# Shaping a minibinder for Ribonuclease HII

Our target is Ribonuclease HII from *Parabacteroides distasonis*.

Here is its sequence: MLLPYMETGRIEAGCDEAGRGCLAGAVFAAAVILPEDFKNEDLNDSKQLSEKKRYKLRPVIEREAIAWAVGIVSPEEIDKINILKASFLAMHRAIEQLKVRPEHLLIDGNRFTPYPDIPHTTVVKGDGKYLSIAAASILAKTYRDDYMNELALEYPAYHWLDNKGYPTKVHREAIRTHGITPYHRKTFTLLPEQLTLGF

And here is the 76-residue minibinder we start from: MSLLDELKNYVKEYFKEMKKQNPDYEINPKDVAEKFMDEMAEKGLDYKFEEVETYKELIELVDKLLKEAEEEYKKQ

A model of the two together, with the target as the first chain:
């Protein structure tokens, strides 16, 4: 059973991000504040958690959360600051948009740039420990999948409908054949043979 | 180390940590695959994904490895 909170009696927001390792597309993050008495069996059951089941859970989270928001950092911004800082910036953008100000942040992972005036706790693999982080994970992933699905309509050759921008063989073959798009992260190693030639 | 070796190690450690935190939690193969890809990219090792044709293949491989890890866990 995932935990409903770390400490009772305070407003806690769970945060997670999606798309850090992709060659293309923005990085997304979400922040979610759940009621302390929130219950959902599907959120605790990740076995066979299909894309369909994640999308089923999204409207439940959006309806039952006290507050939620999504933050986005573009490929161009990622290239300017780096992916680690972009992940934290996406989370900050999500937190900033919350209609209820949290008193504590539960952050998936082991690192975080502190958000001004709100204490945080990093939780390694926190989406398997706290309901609010698991909910944030679903929102970040499903909204990013929507974004990549829309880009796939404009750029069908890169197989983003399947790979969501991740560095599969077919994604890199498409880059070799058709070049890059405006949505590719130009500071990433898009073609691994470039590393070999770079000595 | 091959991508498969990297993935086997990652899935094994991921499984142990998740079961330590929440023994009843059932692990989603897609989540593990995405986290693995994110970690490999951060380490500069995502070039090894040339060994995997598609995203679906990676998820299916992770699912298989998670089932193997669960079987080993039950024997303990």

Nothing here is measured: the structures are computed, and every verdict on binding is a prediction from a modeled interface score.

## Step 1: Valine in place of Tyr14, arginine in place of Gln21, phenylalanine in place of Tyr25

These changes to the binder are predicted to destabilize the complex. In its first helix, Tyr14 rests against target Lys125, and Gln21 hydrogen-bonds to the backbone of target Val124. Just beyond, Tyr25 lies against target Leu2, Ser46 and Gly128. The variant cannot be placed reliably, so we cannot tell which contacts suffer. The starting sequence remains our working design.

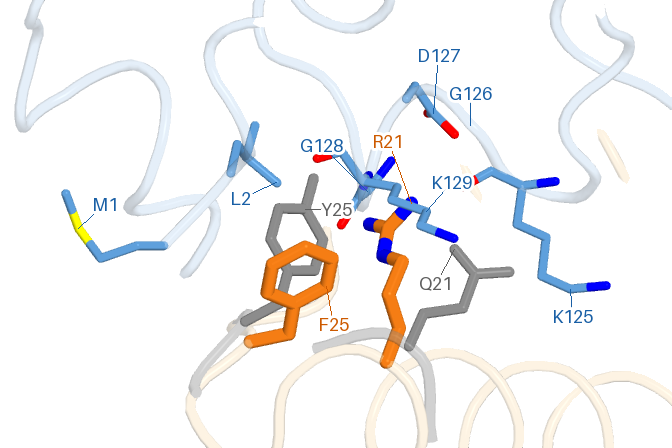
Phenylalanine in place of Tyr25 and arginine in place of Gln21 are laid onto the earlier pose, with old side chains gray, new ones orange, and target residues, including Leu2, Lys125 and Gly128, blue. Each close-up shows one of several predicted models, with close polar atoms joined by dashes; a bond that most other predictions lack is treated as absent in the text.

## Step 2: Alanine in place of Asp24, lysine in place of Tyr25, tyrosine in place of Lys35

By the score, this variant is far inferior. Binder Asp24 only grazes target Met1, but Lys35, in the second helix, forms salt bridges with target Asp108 and Asp127. Removing that charge, or the ring at position 25, could be costly, though there is no dependable structure to check.

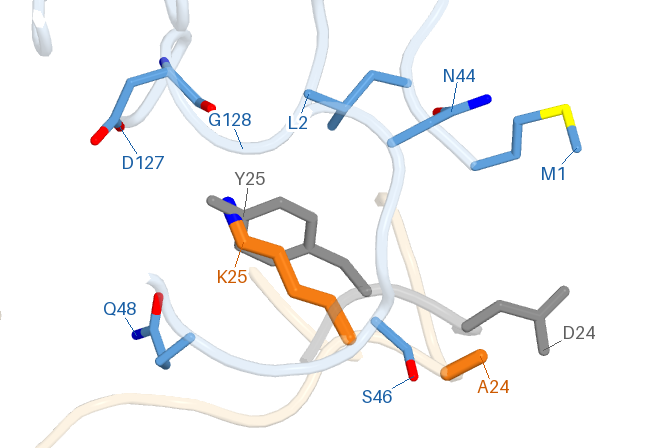
Lysine in place of Tyr25 and alanine in place of Asp24 appear near target Met1, Leu2 and Ser46.

## Step 3: Asparagine in place of Ile27, isoleucine in place of Phe49, tryptophan in place of Glu50

The score rates this combination inferior. Binder Ile27 brushes target Ser46. In the third helix, Phe49 leans on target Pro167, while Glu50 pairs with target Arg176. Aromatic rings sit well against proline, so losing Phe49 may matter, but the new arrangement is uncertain.

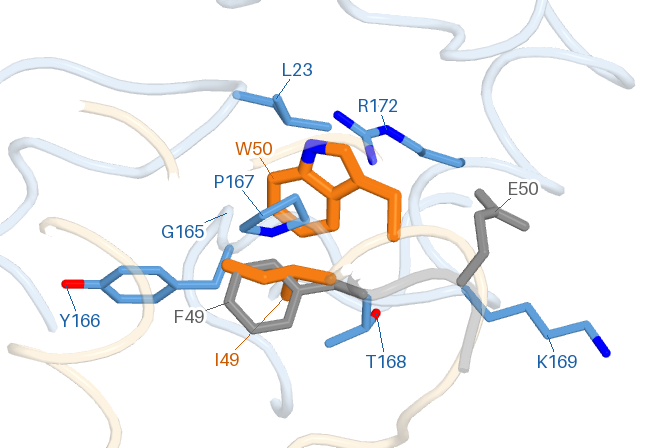
Tryptophan in place of Glu50 and isoleucine in place of Phe49 are overlaid on the earlier pose beside target Pro167, Lys169 and Arg172.

## Step 4: Serine in place of Asn28, glutamine in place of Asp46, isoleucine in place of Val52

Here the prediction is a less stable complex. Binder loop residues Asn28 and Val52 hydrogen-bond to the target backbone at Leu49 and Lys169, respectively, and Asp46 forms a salt bridge with target Arg172. Neutral glutamine cannot keep that charge pair, which is one possible explanation in the absence of a trustworthy model.

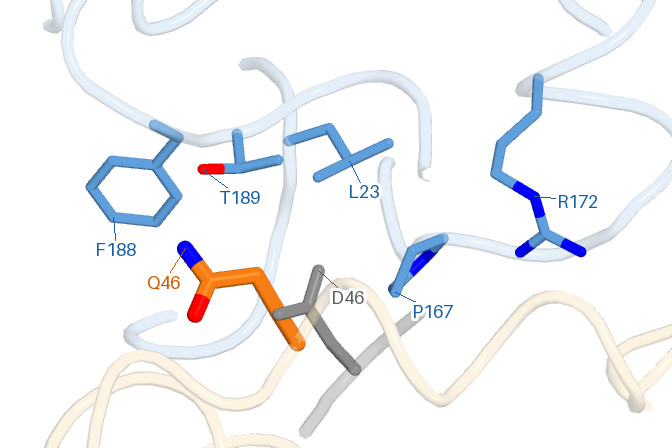
Glutamine in place of Asp46 is shown with target Pro167 and Arg172.

## Step 5: Threonine in place of Asn28, isoleucine in place of Met37, glutamine in place of Glu39

This set is also inferior by the score. In the binder's second helix, Met37 lies against target Tyr166, and Glu39 hardly reaches target Arg20. Shorter, branched side chains at 28 and 37 may fall short of their partners, although where they settle is unresolved.

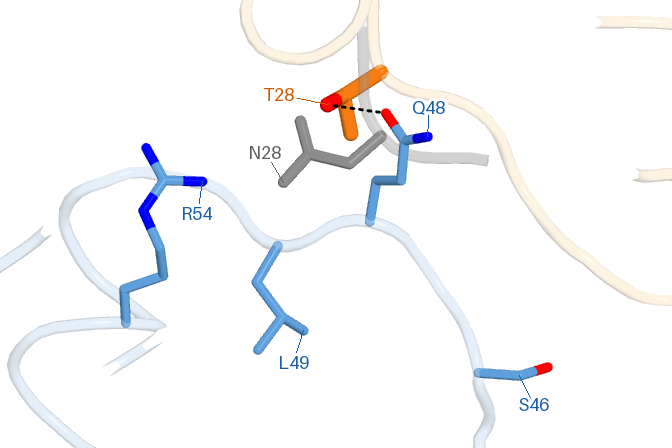
Threonine in place of Asn28 appears with target Gln48, Leu49 and Arg54.

## Step 6: Phenylalanine in place of Tyr25, leucine in place of Glu39, aspartate in place of Glu42

The score is essentially unchanged, and we keep the working design. Binder Phe25 meets target Leu2, Ser46 and Gly128 just as tyrosine does, suggesting that the hydroxyl is dispensable. Position 39 stays peripheral. The shorter Asp42 keeps the salt bridge to target Arg20 and loses the one to Arg111, with no evident net cost.

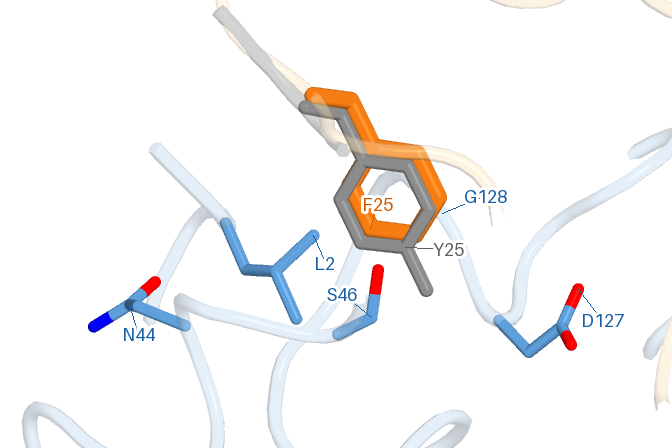
Phenylalanine in place of Tyr25 is drawn among target Leu2, Ser46 and Gly128.

## Step 7: Leucine in place of Asp31, asparagine in place of Glu34, tyrosine in place of Lys35

Together, these are predicted to destabilize the complex greatly. Binder Asp31 bridges target Arg54 and Lys141, Glu34 rests on target Tyr166, and Lys35 pairs with target aspartates. We get no reliable placement, but stripping these charges from the second helix plausibly leaves charged target residues without partners.

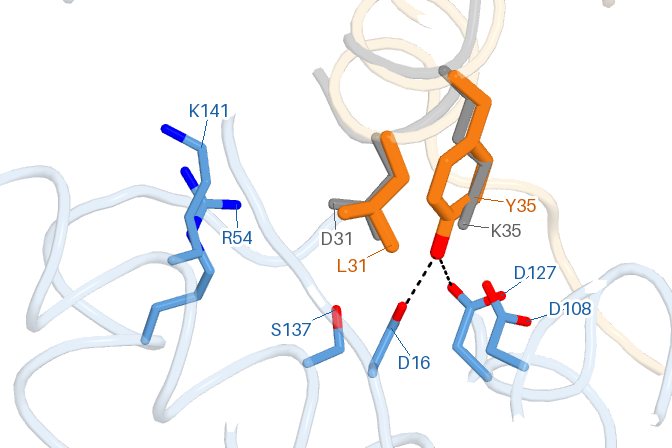
Tyrosine in place of Lys35 and leucine in place of Asp31 appear with target Arg54, Asp108, Asp127 and Lys141.

## Step 8: Leucine in place of Asn22, arginine in place of Glu26, phenylalanine in place of Tyr55

The result is inferior by a wide margin in the score. Binder Asn22 hydrogen-bonds to the backbone of target Met1, which a leucine side chain cannot do. Glu26 lies near target Asp45 but also against Lys47, so arginine might trade one repulsion for another. Tyr55 touches target Asp162, Asn163 and Tyr166. With the variant's position uncertain, the cause stays open.

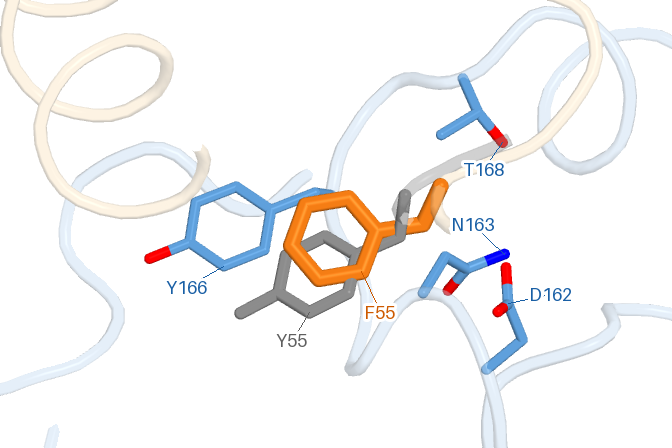
Phenylalanine in place of Tyr55 is shown beside target Asp162, Asn163 and Tyr166.

## Step 9: Leucine in place of Glu6, alanine in place of Met37, glycine in place of Asp46

We see a predicted loss of stability. Binder Glu6 has no steady target contact, but the other changes remove side chains that meet target Tyr166 and Arg172. Glycine may also loosen the third helix. These explanations are inferences, since the variant yields no convincing bound structure.

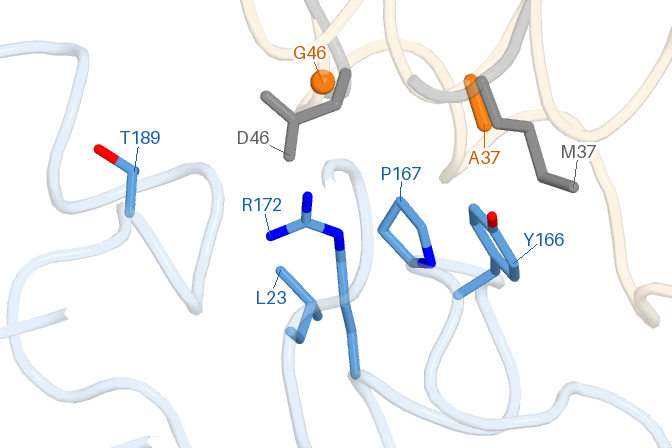
Glycine in place of Asp46 and alanine in place of Met37 appear with target Tyr166, Pro167 and Arg172.

## Step 10: Leucine in place of Tyr55, isoleucine in place of Leu61, leucine in place of Ala69

This variant is far superior by the score, and all three changes, in the fourth helix, enter the working design. Leu55 gives up target Tyr166, stays against Asp162 and Asn163, and adds a hydrogen bond from its own backbone to Asp162. Perhaps the smaller side chain lets the helix seat better. Positions 61 and 69 have no steady target contact before or after, but could help through the binder's fold.

Elsewhere, binder Lys30 gains a salt bridge to target Glu51, while Lys35 loses its bridge to target Asp108 and some like charges draw close. The contacts alone do not explain so large a gain.

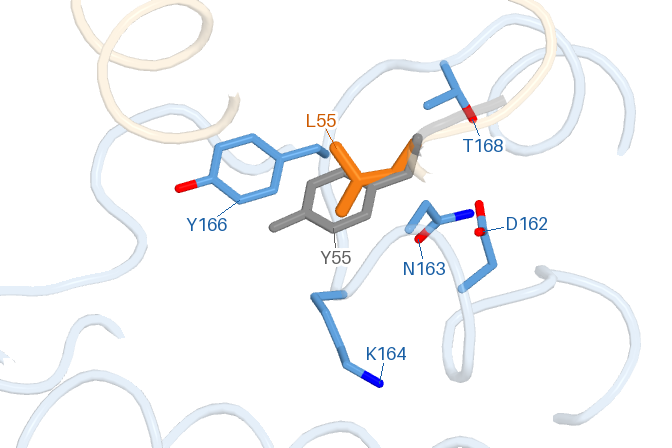
Leucine in place of Tyr55 is drawn with target Asp162, Asn163 and Tyr166.

## Step 11: Proline in place of Asp31, methionine in place of Glu34

Against the new working design, this pair is predicted to be strongly destabilizing. Proline cannot reproduce Asp31's salt bridges to target Arg54 and Lys141, and may distort the helix. Methionine removes a negative charge near target Asp145, but any relief appears to be outweighed. The new contacts cannot be read reliably.

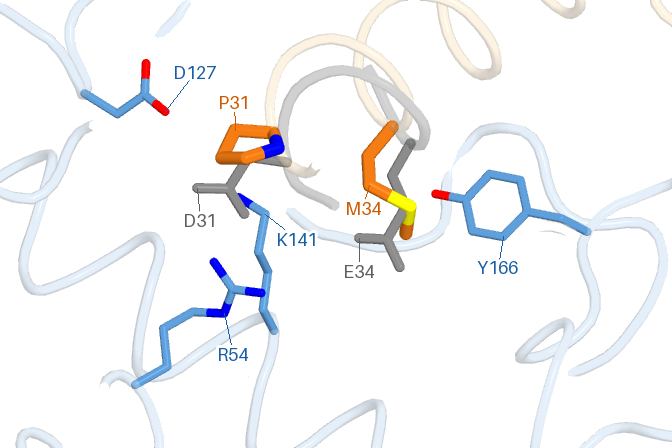
Proline in place of Asp31 and methionine in place of Glu34 appear near target Arg54, Lys141 and Tyr166.

## Step 12: Valine in place of Asn22, glutamate in place of Asp31, glutamine in place of Glu50

The variant scores as inferior, and this time we can inspect it. Val22 loses the hydrogen bond to target Met1. Glu31 keeps target Lys141 but loses Arg54, hinting that length matters as well as charge. Gln50 gives up the bridge to target Arg176 and only skims the surface. Any of these losses could contribute.

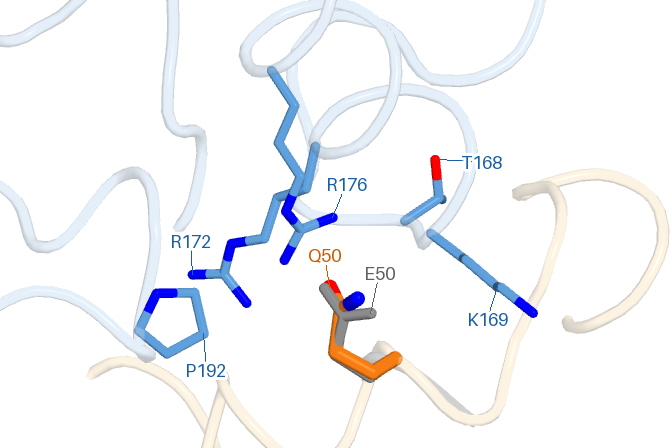
Glutamine in place of Glu50 is shown with target Lys169, Arg172 and Arg176.

## Step 13: Asparagine in place of Asp38, tyrosine in place of Leu55

Predicted stability falls sharply. Binder Asp38 sits against target Arg20 and hydrogen-bonds to Tyr166 and the backbone of Gly21. Asparagine would ease repulsion from target Glu17, but turns an acceptor oxygen into a donor group. Restoring Tyr55 also undoes part of step 10, so with no credible structure we cannot blame either change alone.

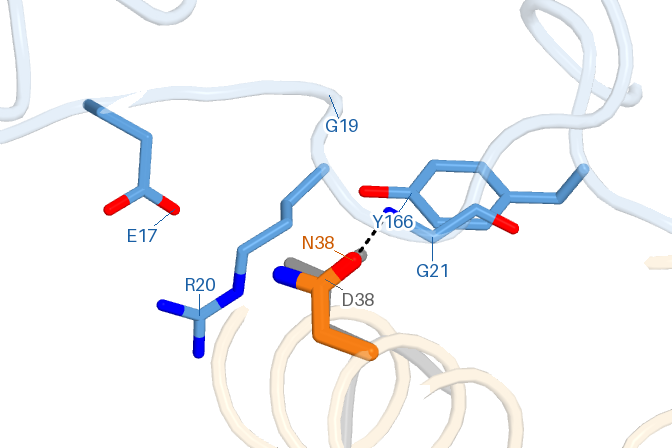
Asparagine in place of Asp38 appears among target Glu17, Arg20, Gly21 and Tyr166.

## Step 14: Glutamate in place of Lys30, lysine in place of Met37

The score finds this pair far inferior. Binder Lys30 bridges target Glu51 and Asp145, so glutamate would probably face repulsion there, despite nearby target Arg54. Met37 covers target Tyr166 and Pro167, a largely nonpolar patch that may suit lysine poorly. The modeled placement is too uncertain to confirm either idea.

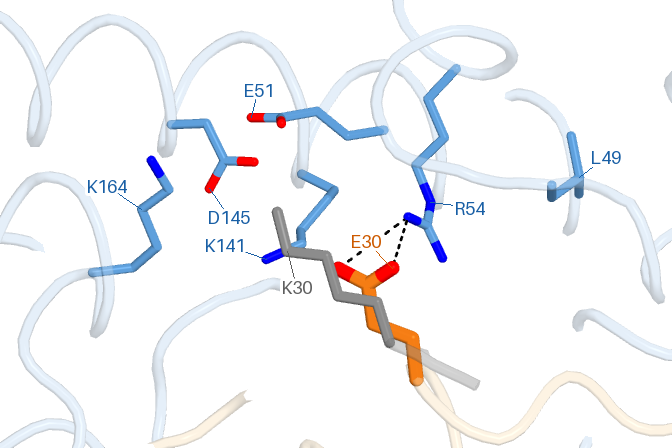
Glutamate in place of Lys30 is drawn with target Glu51, Arg54 and Asp145.

## Step 15: Methionine in place of Glu17, glutamate in place of Asp38, aspartate in place of Glu50

A large destabilization is predicted. The binder's Glu17 rests against target Lys125. The other changes preserve charge but alter reach, which could upset the hydrogen bonds to target Gly21 and Tyr166, or the bridge to target Arg176. We lack a firm structure to decide.

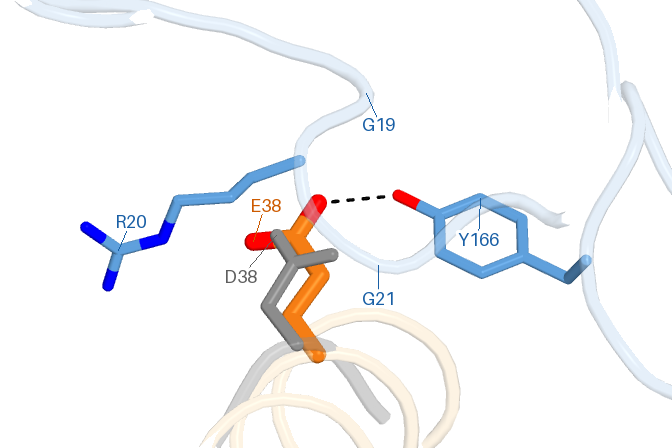
Glutamate in place of Asp38 is shown beside target Arg20, Gly21 and Tyr166.

## Step 16: Tyrosine in place of Glu50, tyrosine in place of Thr54

These changes are predicted to stabilize the complex, and both join the working design. Glu50 pairs with target Arg176 but sits near the like charge of Glu173. Tyr50 gives up that bridge, hydrogen-bonds to target Glu173, and lies against Lys169 and Leu195. In the following loop, Tyr54 rests on target Asp162 and Val170, which threonine only brushes.

Broader contact and less repulsion probably outweigh the losses, which include binder Ala41's contact with target Gly21. We cannot divide the credit between the tyrosines.

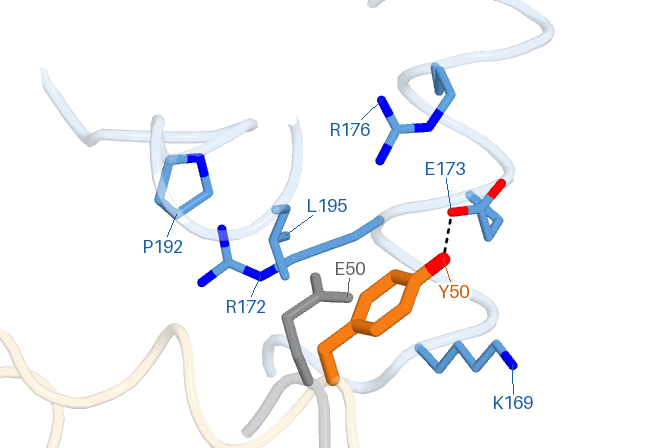
Tyrosine in place of Glu50 appears with target Lys169, Glu173, Arg176 and Leu195.

## What this target wants from a binder

The best design overall carries Tyr50, Tyr54, Leu55, Ile61 and Leu69. It is far superior to the start by the score, and its interface is modeled with confidence.

Here is its sequence: MSLLDELKNYVKEYFKEMKKQNPDYEINPKDVAEKFMDEMAEKGLDYKFYEVEYLKELIEIVDKLLKELEEEYKKQ

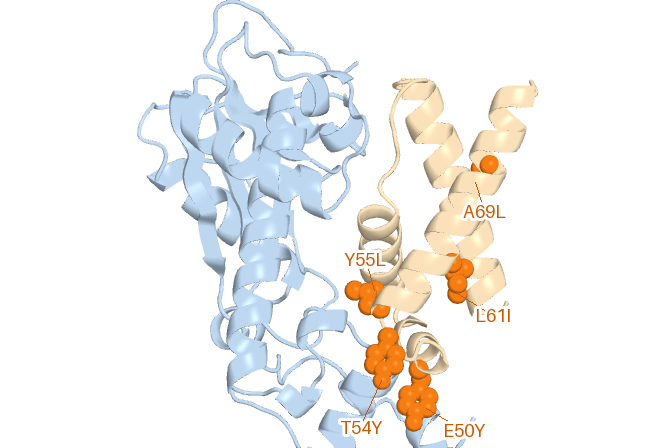
The whole final complex shows the target in pale blue and the binder in pale orange, with side chains that differ from the start as orange spheres.

So what do the predictions favor? Remember that every step combines changes, so lessons about single positions are inferences.

Along the binder's second helix, they favor matched charges of suitable length: Lys30 facing target Asp145, a short acid at 31 for target Arg54 and Lys141, Lys35 for target Asp127, and Asp38 for target Gly21 and Tyr166. Either acid seems adequate at 42, opposite target Arg20. In the next helix, Asp46 complements target Arg172.

They also favor nonpolar cover for the target's Tyr166 and Pro167 patch, from Met37 and Phe49. In the first loop, they favor an aromatic ring at 25, with asparagines at 22 and 28 to hydrogen-bond to the target backbone. The gains come with tyrosines at 50 and 54 and leucine at 55, facing the target stretch from Asp162 to Glu173, with possible indirect help from Ile61 and Leu69.

Finally, the predictions argue against removing or reversing the paired charges at 30, 31 and 35, replacing Asp38 even conservatively, shortening or charging position 37, and putting proline or glycine at the helical contact positions 31 and 46.